The surface this binder covers is built mostly from helices, with loops along one edge, and it mixes aromatic and aliphatic side chains with polar and charged ones. It belongs to a DNA glycosylase/AP lyase H2TH DNA-binding domain-containing protein from Bacillota, and the sequence here may be just one domain of it. The binder is a 72-residue helical minibinder. Every structure and outcome below is a computer prediction, not a measurement.

The target: MLDKARSKIDPLSDKFDFEYFKSLYSEEEKKISIKEFLATKQRIPGLGNGVLQDILFIAKIHPRRKMGTLSKEEFFALYTCVKNTLKEMTDKGGRDTEKDLFGNNGGYCTKLSAKTINDPCKVCEGNIIKEAYMGGNIYYCPNCQKK

The starting binder: GEEEEDREALQLISEAKAAAKRGDEKEIREKAQQLKEAIRNSKVSEKVDDRLLEMYAELTYLGAQLALERSR

The two are predicted to dock like this:
Amino acid sequence: MLDKARSKIDPLSDKFDFEYFKSLYSEEEKKISIKEFLATKQRIPGLGNGVLQDILFIAKIHPRRKMGTLSKEEFFALYTCVKNTLKEMTDKGGRDTEKDLFGNNGGYCTKLSAKTINDPCKVCEGNIIKEAYMGGNIYYCPNCQKK
Amino acid sequence: GEEEEDREALQLISEAKAAAKRGDEKEIREKAQQLKEAIRNSKVSEKVDDRLLEMYAELTYLGAQLALERSR
Repeated sequence: MLDKARSKIDPLSDKFDFEYFKSLYSEEEKKISIKEFLATKQRIPGLGNGVLQDILFIAKIHPRRKMGTLSKEEFFALYTCVKNTLKEMTDKGGRDTEKDLFGNNGGYCTKLSAKTINDPCKVCEGNIIKEAYMGGNIYYCPNCQKK
Repeated sequence: GEEEEDREALQLISEAKAAAKRGDEKEIREKAQQLKEAIRNSKVSEKVDDRLLEMYAELTYLGAQLALERSR
């Protein structure tokens, strides 16, 4: 039950280090997808469906990818992408797909969202895929993000 | 042994930090590959292993950011 208490550490805090991130993953999570791992059970406060899309794009991991298939280095890279992308989104006042109290869009330019679905992938220029998955839409580049 | 492998890994980490500072996408990608091989093949202490992983993740993230800027 200690794992659930630890899911409340803010990802922008220095206490959200790699040892803490590693502690969120155990044998029980081996068979769940990356999206399920990142976005459920309040493991990572503030990381919802809209946030995870760019994290996975930068990490080059498909949202349906099973956690147990991540290599050691991919798992650590995922941690870094979580930290850095959330910090950038926060520093820029949120994603360009959301509005503040005054109606202003956030300054973080999303790479994978409803706003970008019709644009070519910014890395490979291929088509972005939109699918319904786990109660929301996922957006991904099948060329860049390994399943 | 482990002490020699630690020294070699720390040298690679130093080189990777320098590559990150120079900001050349090709060089960063090459160092990330070398770090990946070290993570998989070398028998380093736990603390050095963690540093290899951190450096690999940093270069991977930086490389992705540079690719996004290049496509602009």

Each candidate makes substitutions in the best design so far and is compared with it. At the outset that is the starting binder, which the model cannot place on the target with any confidence.

Is the L53A candidate predicted to gain or lose affinity? It loses affinity. Alanine trims a leucine in the binder's third helix to a single methyl group. Neither version settles on the target, so no particular contact can be blamed, and the leucine stays.

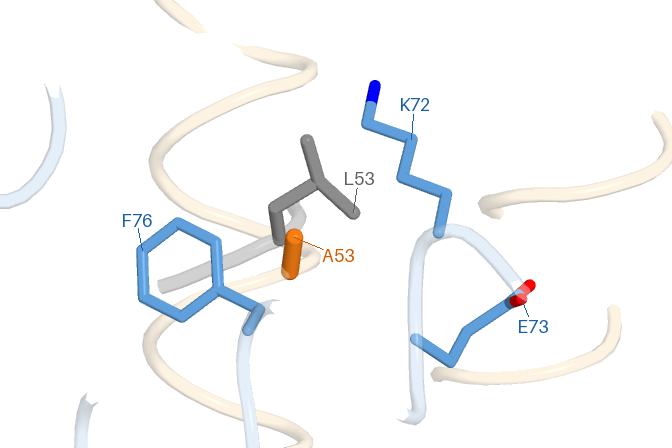
L53A near target K72, E73 and F76, with the old side chain gray, the new one orange and target residues blue, as in all the close-ups. Only one of the repeated predictions is pictured each time, with dashes for its possible hydrogen bonds; only those that persist from model to model count as bonds in the text.

Does I39L+Y61F strengthen or weaken the modelled complex? It weakens it. The pair rearranges a branched side chain in the binder's second helix and removes a tyrosine hydroxyl in the third. The binder's position remains uncertain, leaving the decline unexplained, and both substitutions are dropped.

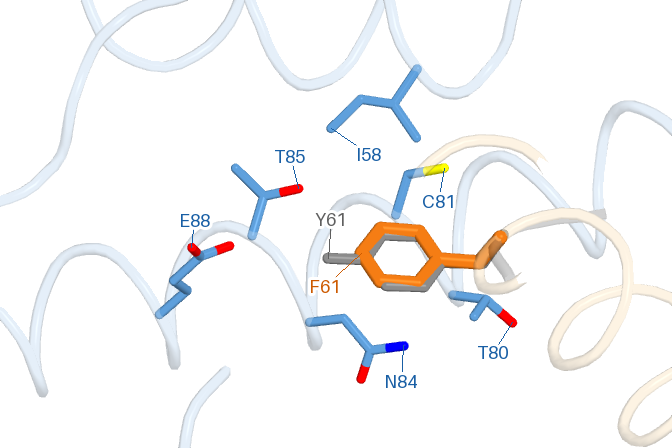
Y61F with target I58, T80, C81 and N84.

Would I39T+L68D be worth keeping? No, predicted binding declines. Two hydrophobic residues become polar, and one of them gains a negative charge. That could cost packing within the binder or against the target, but there is no reliable arrangement in which to check.

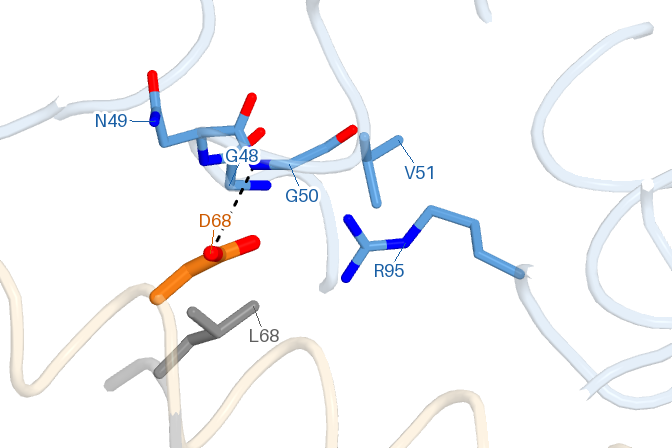
L68D near target N49, V51 and R95, with the old binder laid onto the new pose.

Does A64L gain or lose computed affinity? It loses some. Leucine adds hydrophobic bulk to the third helix, yet the binder still finds no definite place to sit. The starting design remains the best so far.

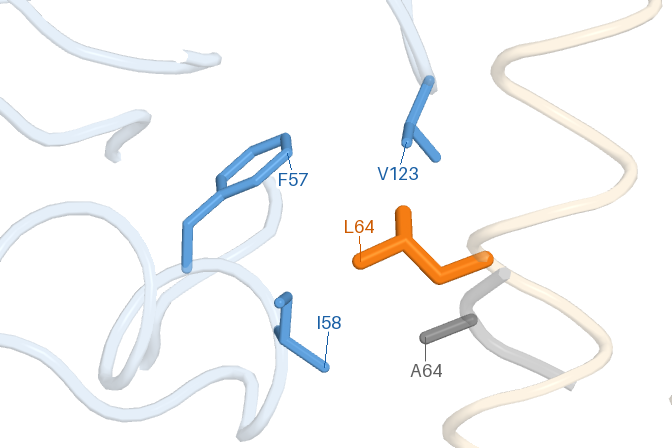
A64L with target F57, I58 and V123.

Is L53V+Y56F expected to strengthen or weaken the complex? To weaken it. These neighbours on one face of the third helix lose a carbon and a hydroxyl, respectively. With no trustworthy contacts before or after, the cause is unclear, and the pair is set aside.

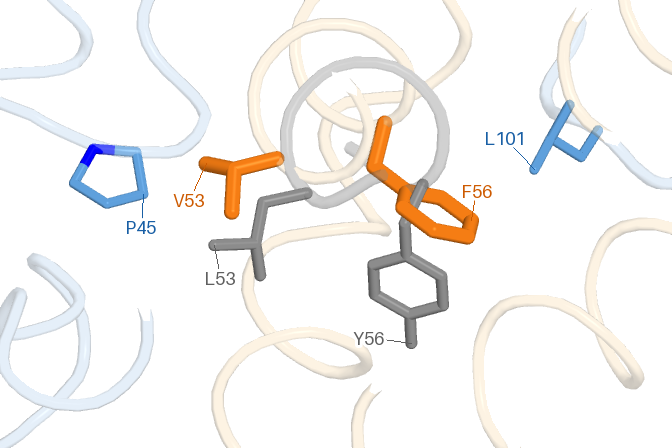
L53V+Y56F near target P45 and L101, with the old binder laid onto the new pose.

If A57F+Y61T were adopted, would binding benefit? No, it is predicted to decline. In effect, the pair moves an aromatic ring one turn back along the third helix. The docking stays unresolved, so neither change can be singled out, and neither is kept.

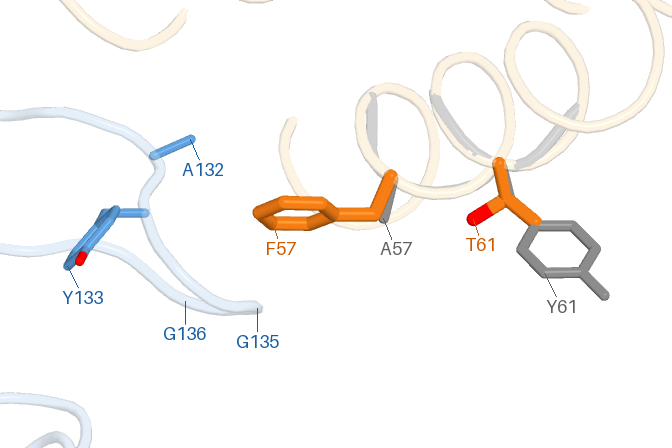
A57F+Y61T near target A132, Y133 and G135, with the old binder laid onto the new pose.

Does Y61M gain or lose affinity in the model? It loses affinity. A flexible, sulfur-containing chain replaces the tyrosine ring without giving the binder a dependable seat. No contacts are available to explain the loss, and the tyrosine stays.

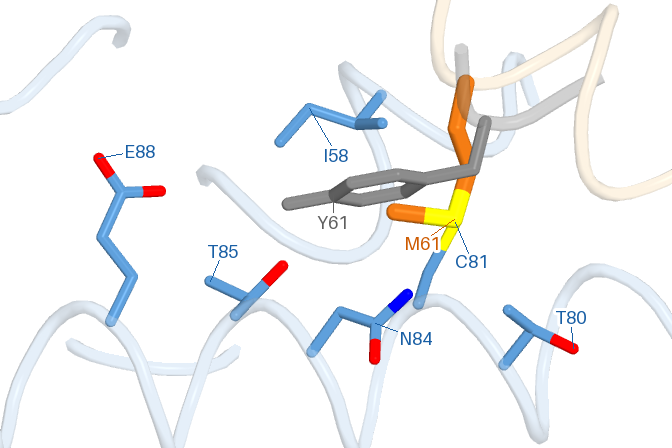
Y61M with target I58, T80, C81 and N84.

Does A64T strengthen or weaken the predicted complex? It strengthens it, and becomes the best design so far. The binder now takes up a well-defined position, with T64 resting against target I58. Threonine offers a methyl group and a hydroxyl in a compact shape. Since alanine and leucine both fared worse here, the spot plausibly suits a modest, partly polar side chain.

The rest of the interface can now be read too. Along the binder's third helix, L53 meets target K72, E73 and F76, Y61 lies against target I58, C81 and N84, and L68 reaches the target's loops.

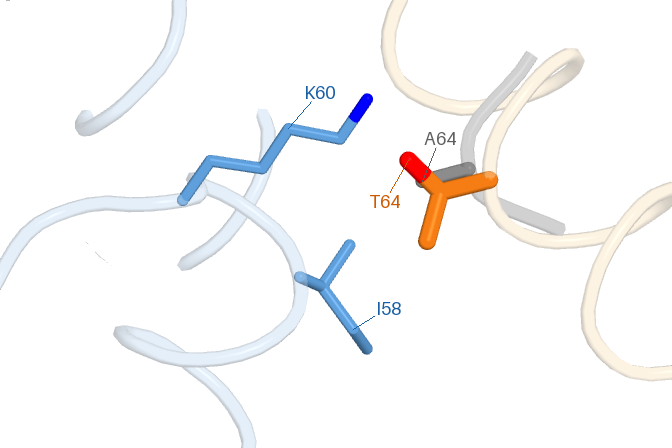
A64T with target I58 and K60.

Would K36S+L68K be worth adopting? No, predicted binding falls sharply. Binder K36, in the second helix, had leaned on target E73, while L68 nestled against target K111, K122 and V123. With both replaced, the model can no longer place the binder. Leucine can lie along the hydrocarbon stems of lysines, whereas another lysine brings a like charge close to their tips. That is a plausible cause, though the shortened side chain at 36 may also matter.

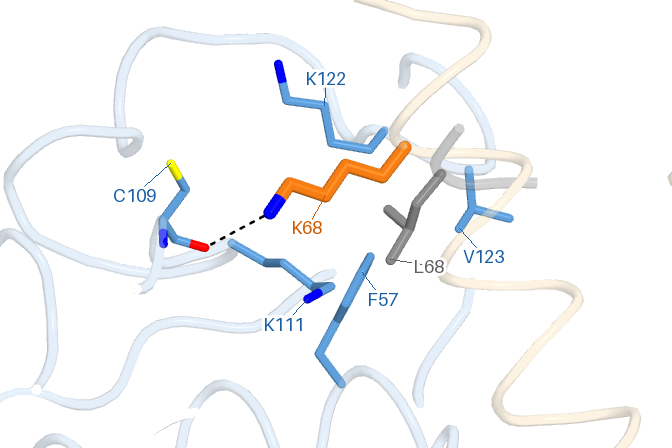
L68K with target F57, K111, K122 and V123.

Is R40Q+T64S predicted to gain or lose affinity? It loses a great deal, and is discarded. Binder R40 had formed a salt bridge with target E73, and T64 had pressed against target I58. Glutamine removes the charge, serine removes the methyl group, and the defined docking disappears. Either loss could be responsible.

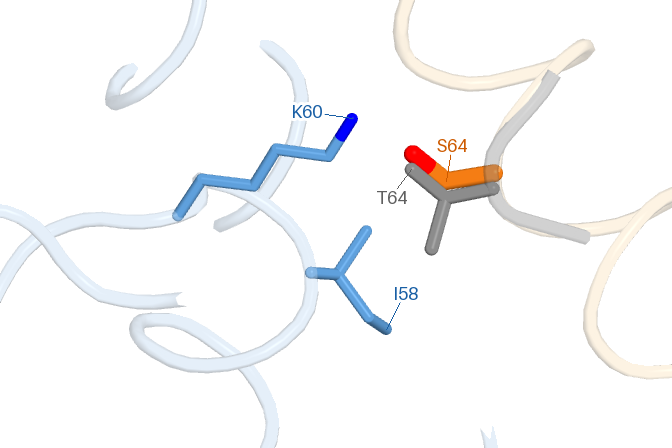
T64S with target I58 and K60.

Does L68K+R72Y strengthen or weaken the computed complex? It weakens it severely, so the A64T design stands. Binder R72, at the chain's end, had sat near the like charge of target K111, and tyrosine might have eased that repulsion. But L68 again gives up its place against target K111, K122 and V123, and the binder's position becomes uncertain. Two large losses now share L68K, which casts suspicion on it without isolating it.

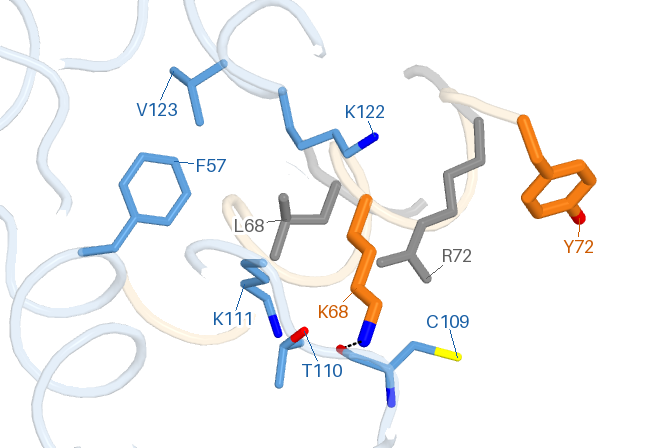
L68K+R72Y with target F57, K111, K122 and V123.

Is L53M+Y61H a pair to keep? No, modelled binding drops steeply. Binder L53 had fitted against target K72, E73 and F76, and Y61 against target I58, C81 and N84. Methionine is more flexible than leucine, and histidine is smaller and more polar than tyrosine. Two points of support change at once, and no convincing complex remains to show which mattered.

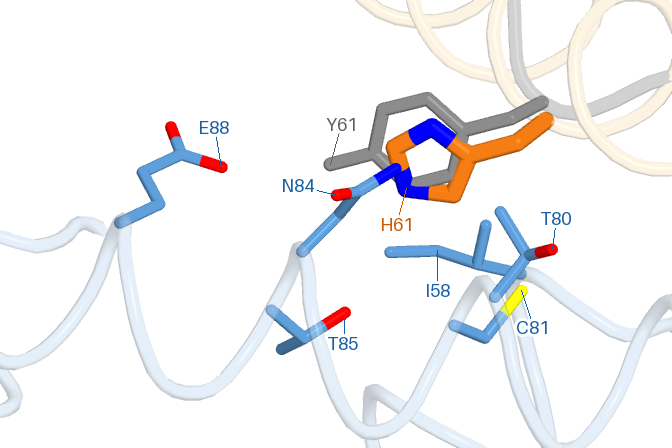
Y61H with target I58, T80, C81 and N84.

Does Q65F+S71D gain or lose predicted affinity? Neither, so it is not carried forward. Binder Q65 only grazed target I58, whereas F65 lies against target E88. Meanwhile S71 had hydrogen-bonded to the backbone of target K122, and D71, which lacks serine's hydroxyl donor, merely brushes that residue.

Contacts shift elsewhere as well. Binder D50 gains a salt bridge with target K72 and contact with target F76, and binder E58 hydrogen-bonds to target N84. The binder's R40 loses its salt bridge to target E73, its A57 leaves target A77, and its L68 leaves target V123. The gains and losses appear to cancel.

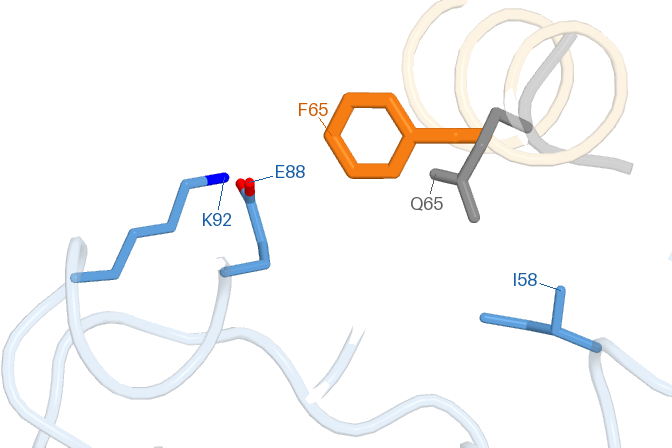
Q65F with target I58, E88 and K92.

Is Y61K expected to strengthen or weaken the complex? To weaken it greatly. This time the change at 61 is made alone in a docked design. The ring that covered target I58, C81 and N84 gives way to a slender, positively charged chain, and the binder loses its settled position. Lysine seems unable to replace that packing or make useful polar contacts instead, so tyrosine is retained.

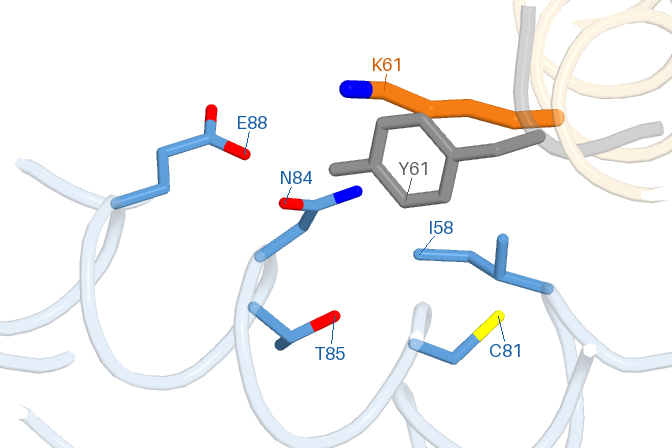
Y61K with target I58, C81, N84 and E88.

Would T60V be worth keeping? Yes, predicted binding improves, making this the best design so far. Binder T60 had no consistent contact with the target, and V60 just brushes target I58, while binder L68 slips away from target V123. Those contacts hardly explain the gain. Swapping a hydroxyl for a methyl may simply suit a position near the nonpolar part of the interface.

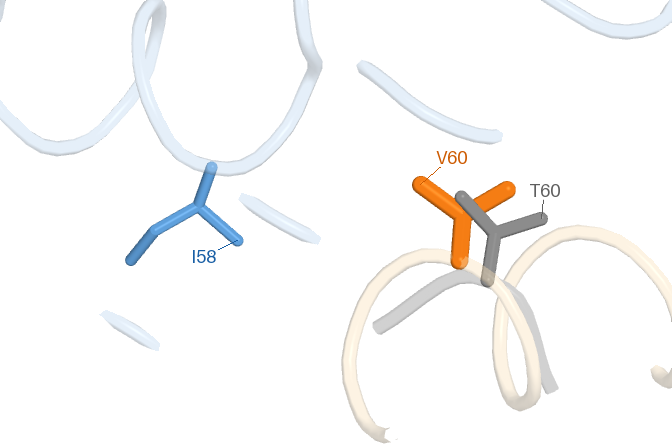
T60V with target I58.

Does D50M+L68I gain or lose affinity in the model? It gains a great deal, and both substitutions are carried forward. Binder D50, early in the third helix, had no lasting partner, but M50 lies against target F18 and F76. A pliable hydrophobic chain is a natural match for those aromatic rings. Toward the helix's other end, I68 keeps leucine's contacts with target K111 and K122 and adds target F57. Both ends pick up nonpolar contact, though the credit cannot be divided between them.

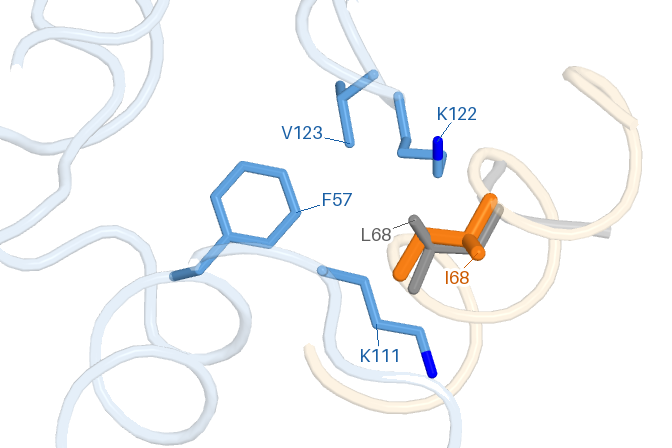
L68I with target F57, K111, K122 and V123.

Does Y61E+G63S strengthen or weaken the predicted complex? It strengthens it, and the pair is kept. Binder Y61 had rested on target I58 and N84. E61 preserves those contacts, adds target C81, and hydrogen-bonds to target T80 and N84. Binder G63 had no regular contact, and S63 lightly touches target K60. Nearby, binder V60 now meets target A59 and T64 meets target F57, while I68 lets go of F57.

Glutamate may have the right reach and hydrogen-bond acceptors for this polar spot, a combination the other residues tried at 61 lack. But serine also favors a helix more than glycine does, so the gain belongs to the pair.

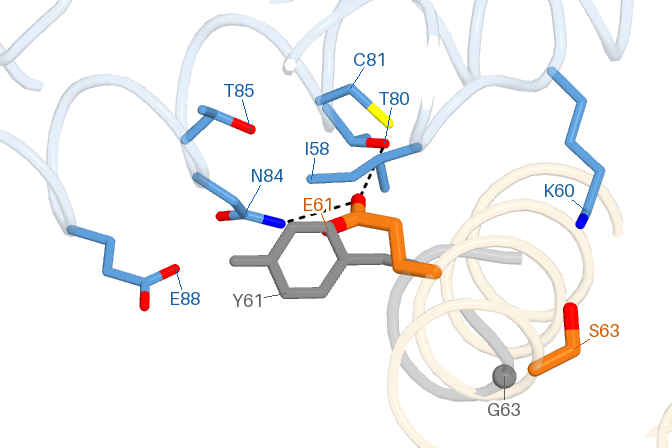
Y61E+G63S with target I58, K60, T80 and N84.

That candidate is the best overall. It carries D50M+T60V+Y61E+G63S+A64T+L68I, docks with confidence, and is predicted to bind far better than the starting design.

Its sequence: GEEEEDREALQLISEAKAAAKRGDEKEIREKAQQLKEAIRNSKVSEKVDMRLLEMYAELVELSTQLAIERSR

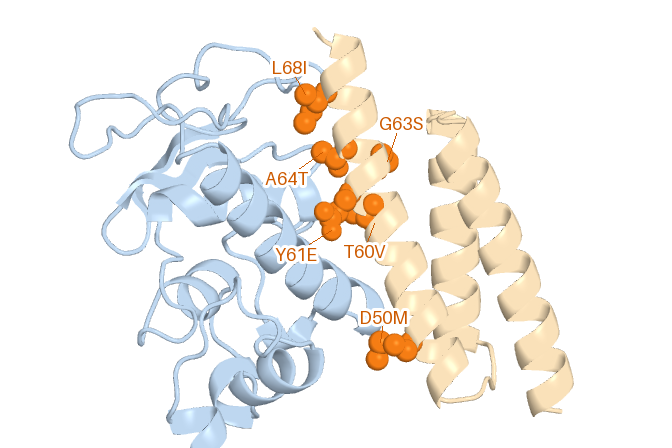
The whole final complex, with the target pale blue, the binder pale orange and side chains that differ from the start as orange spheres.

So what does this target want? The predictions favor one long helix laid across the site. At one end, they favor hydrophobic side chains around target F76: binder M50, which also reaches target F18, along with L53 and the small A57. Around them, binder D49 forms a salt bridge with target K72, E54 rests on target F76, and K36 and Y56 lean on target E73.

In the middle, they favor side chains that both pack and hydrogen-bond. Binder E61 engages target T80 and N84, while T64 sits against target F57 and I58 and hydrogen-bonds to K60 and the backbone of I58. Beside them, nonpolar binder V60 covers target A59. At the loop end, binder A67 meets target V123, hydrophobic I68 lies along target K111 and K122, and S71 hydrogen-bonds to the K122 backbone.

The clearest thing to avoid is lysine at binder position 61. Methionine there, leucine at 64 and alanine at 53 also fared worse, though only before the binder had a defined position. Charge at 68, histidine at 61 and serine at 64 look unfavorable too, but each was tested only alongside another substitution.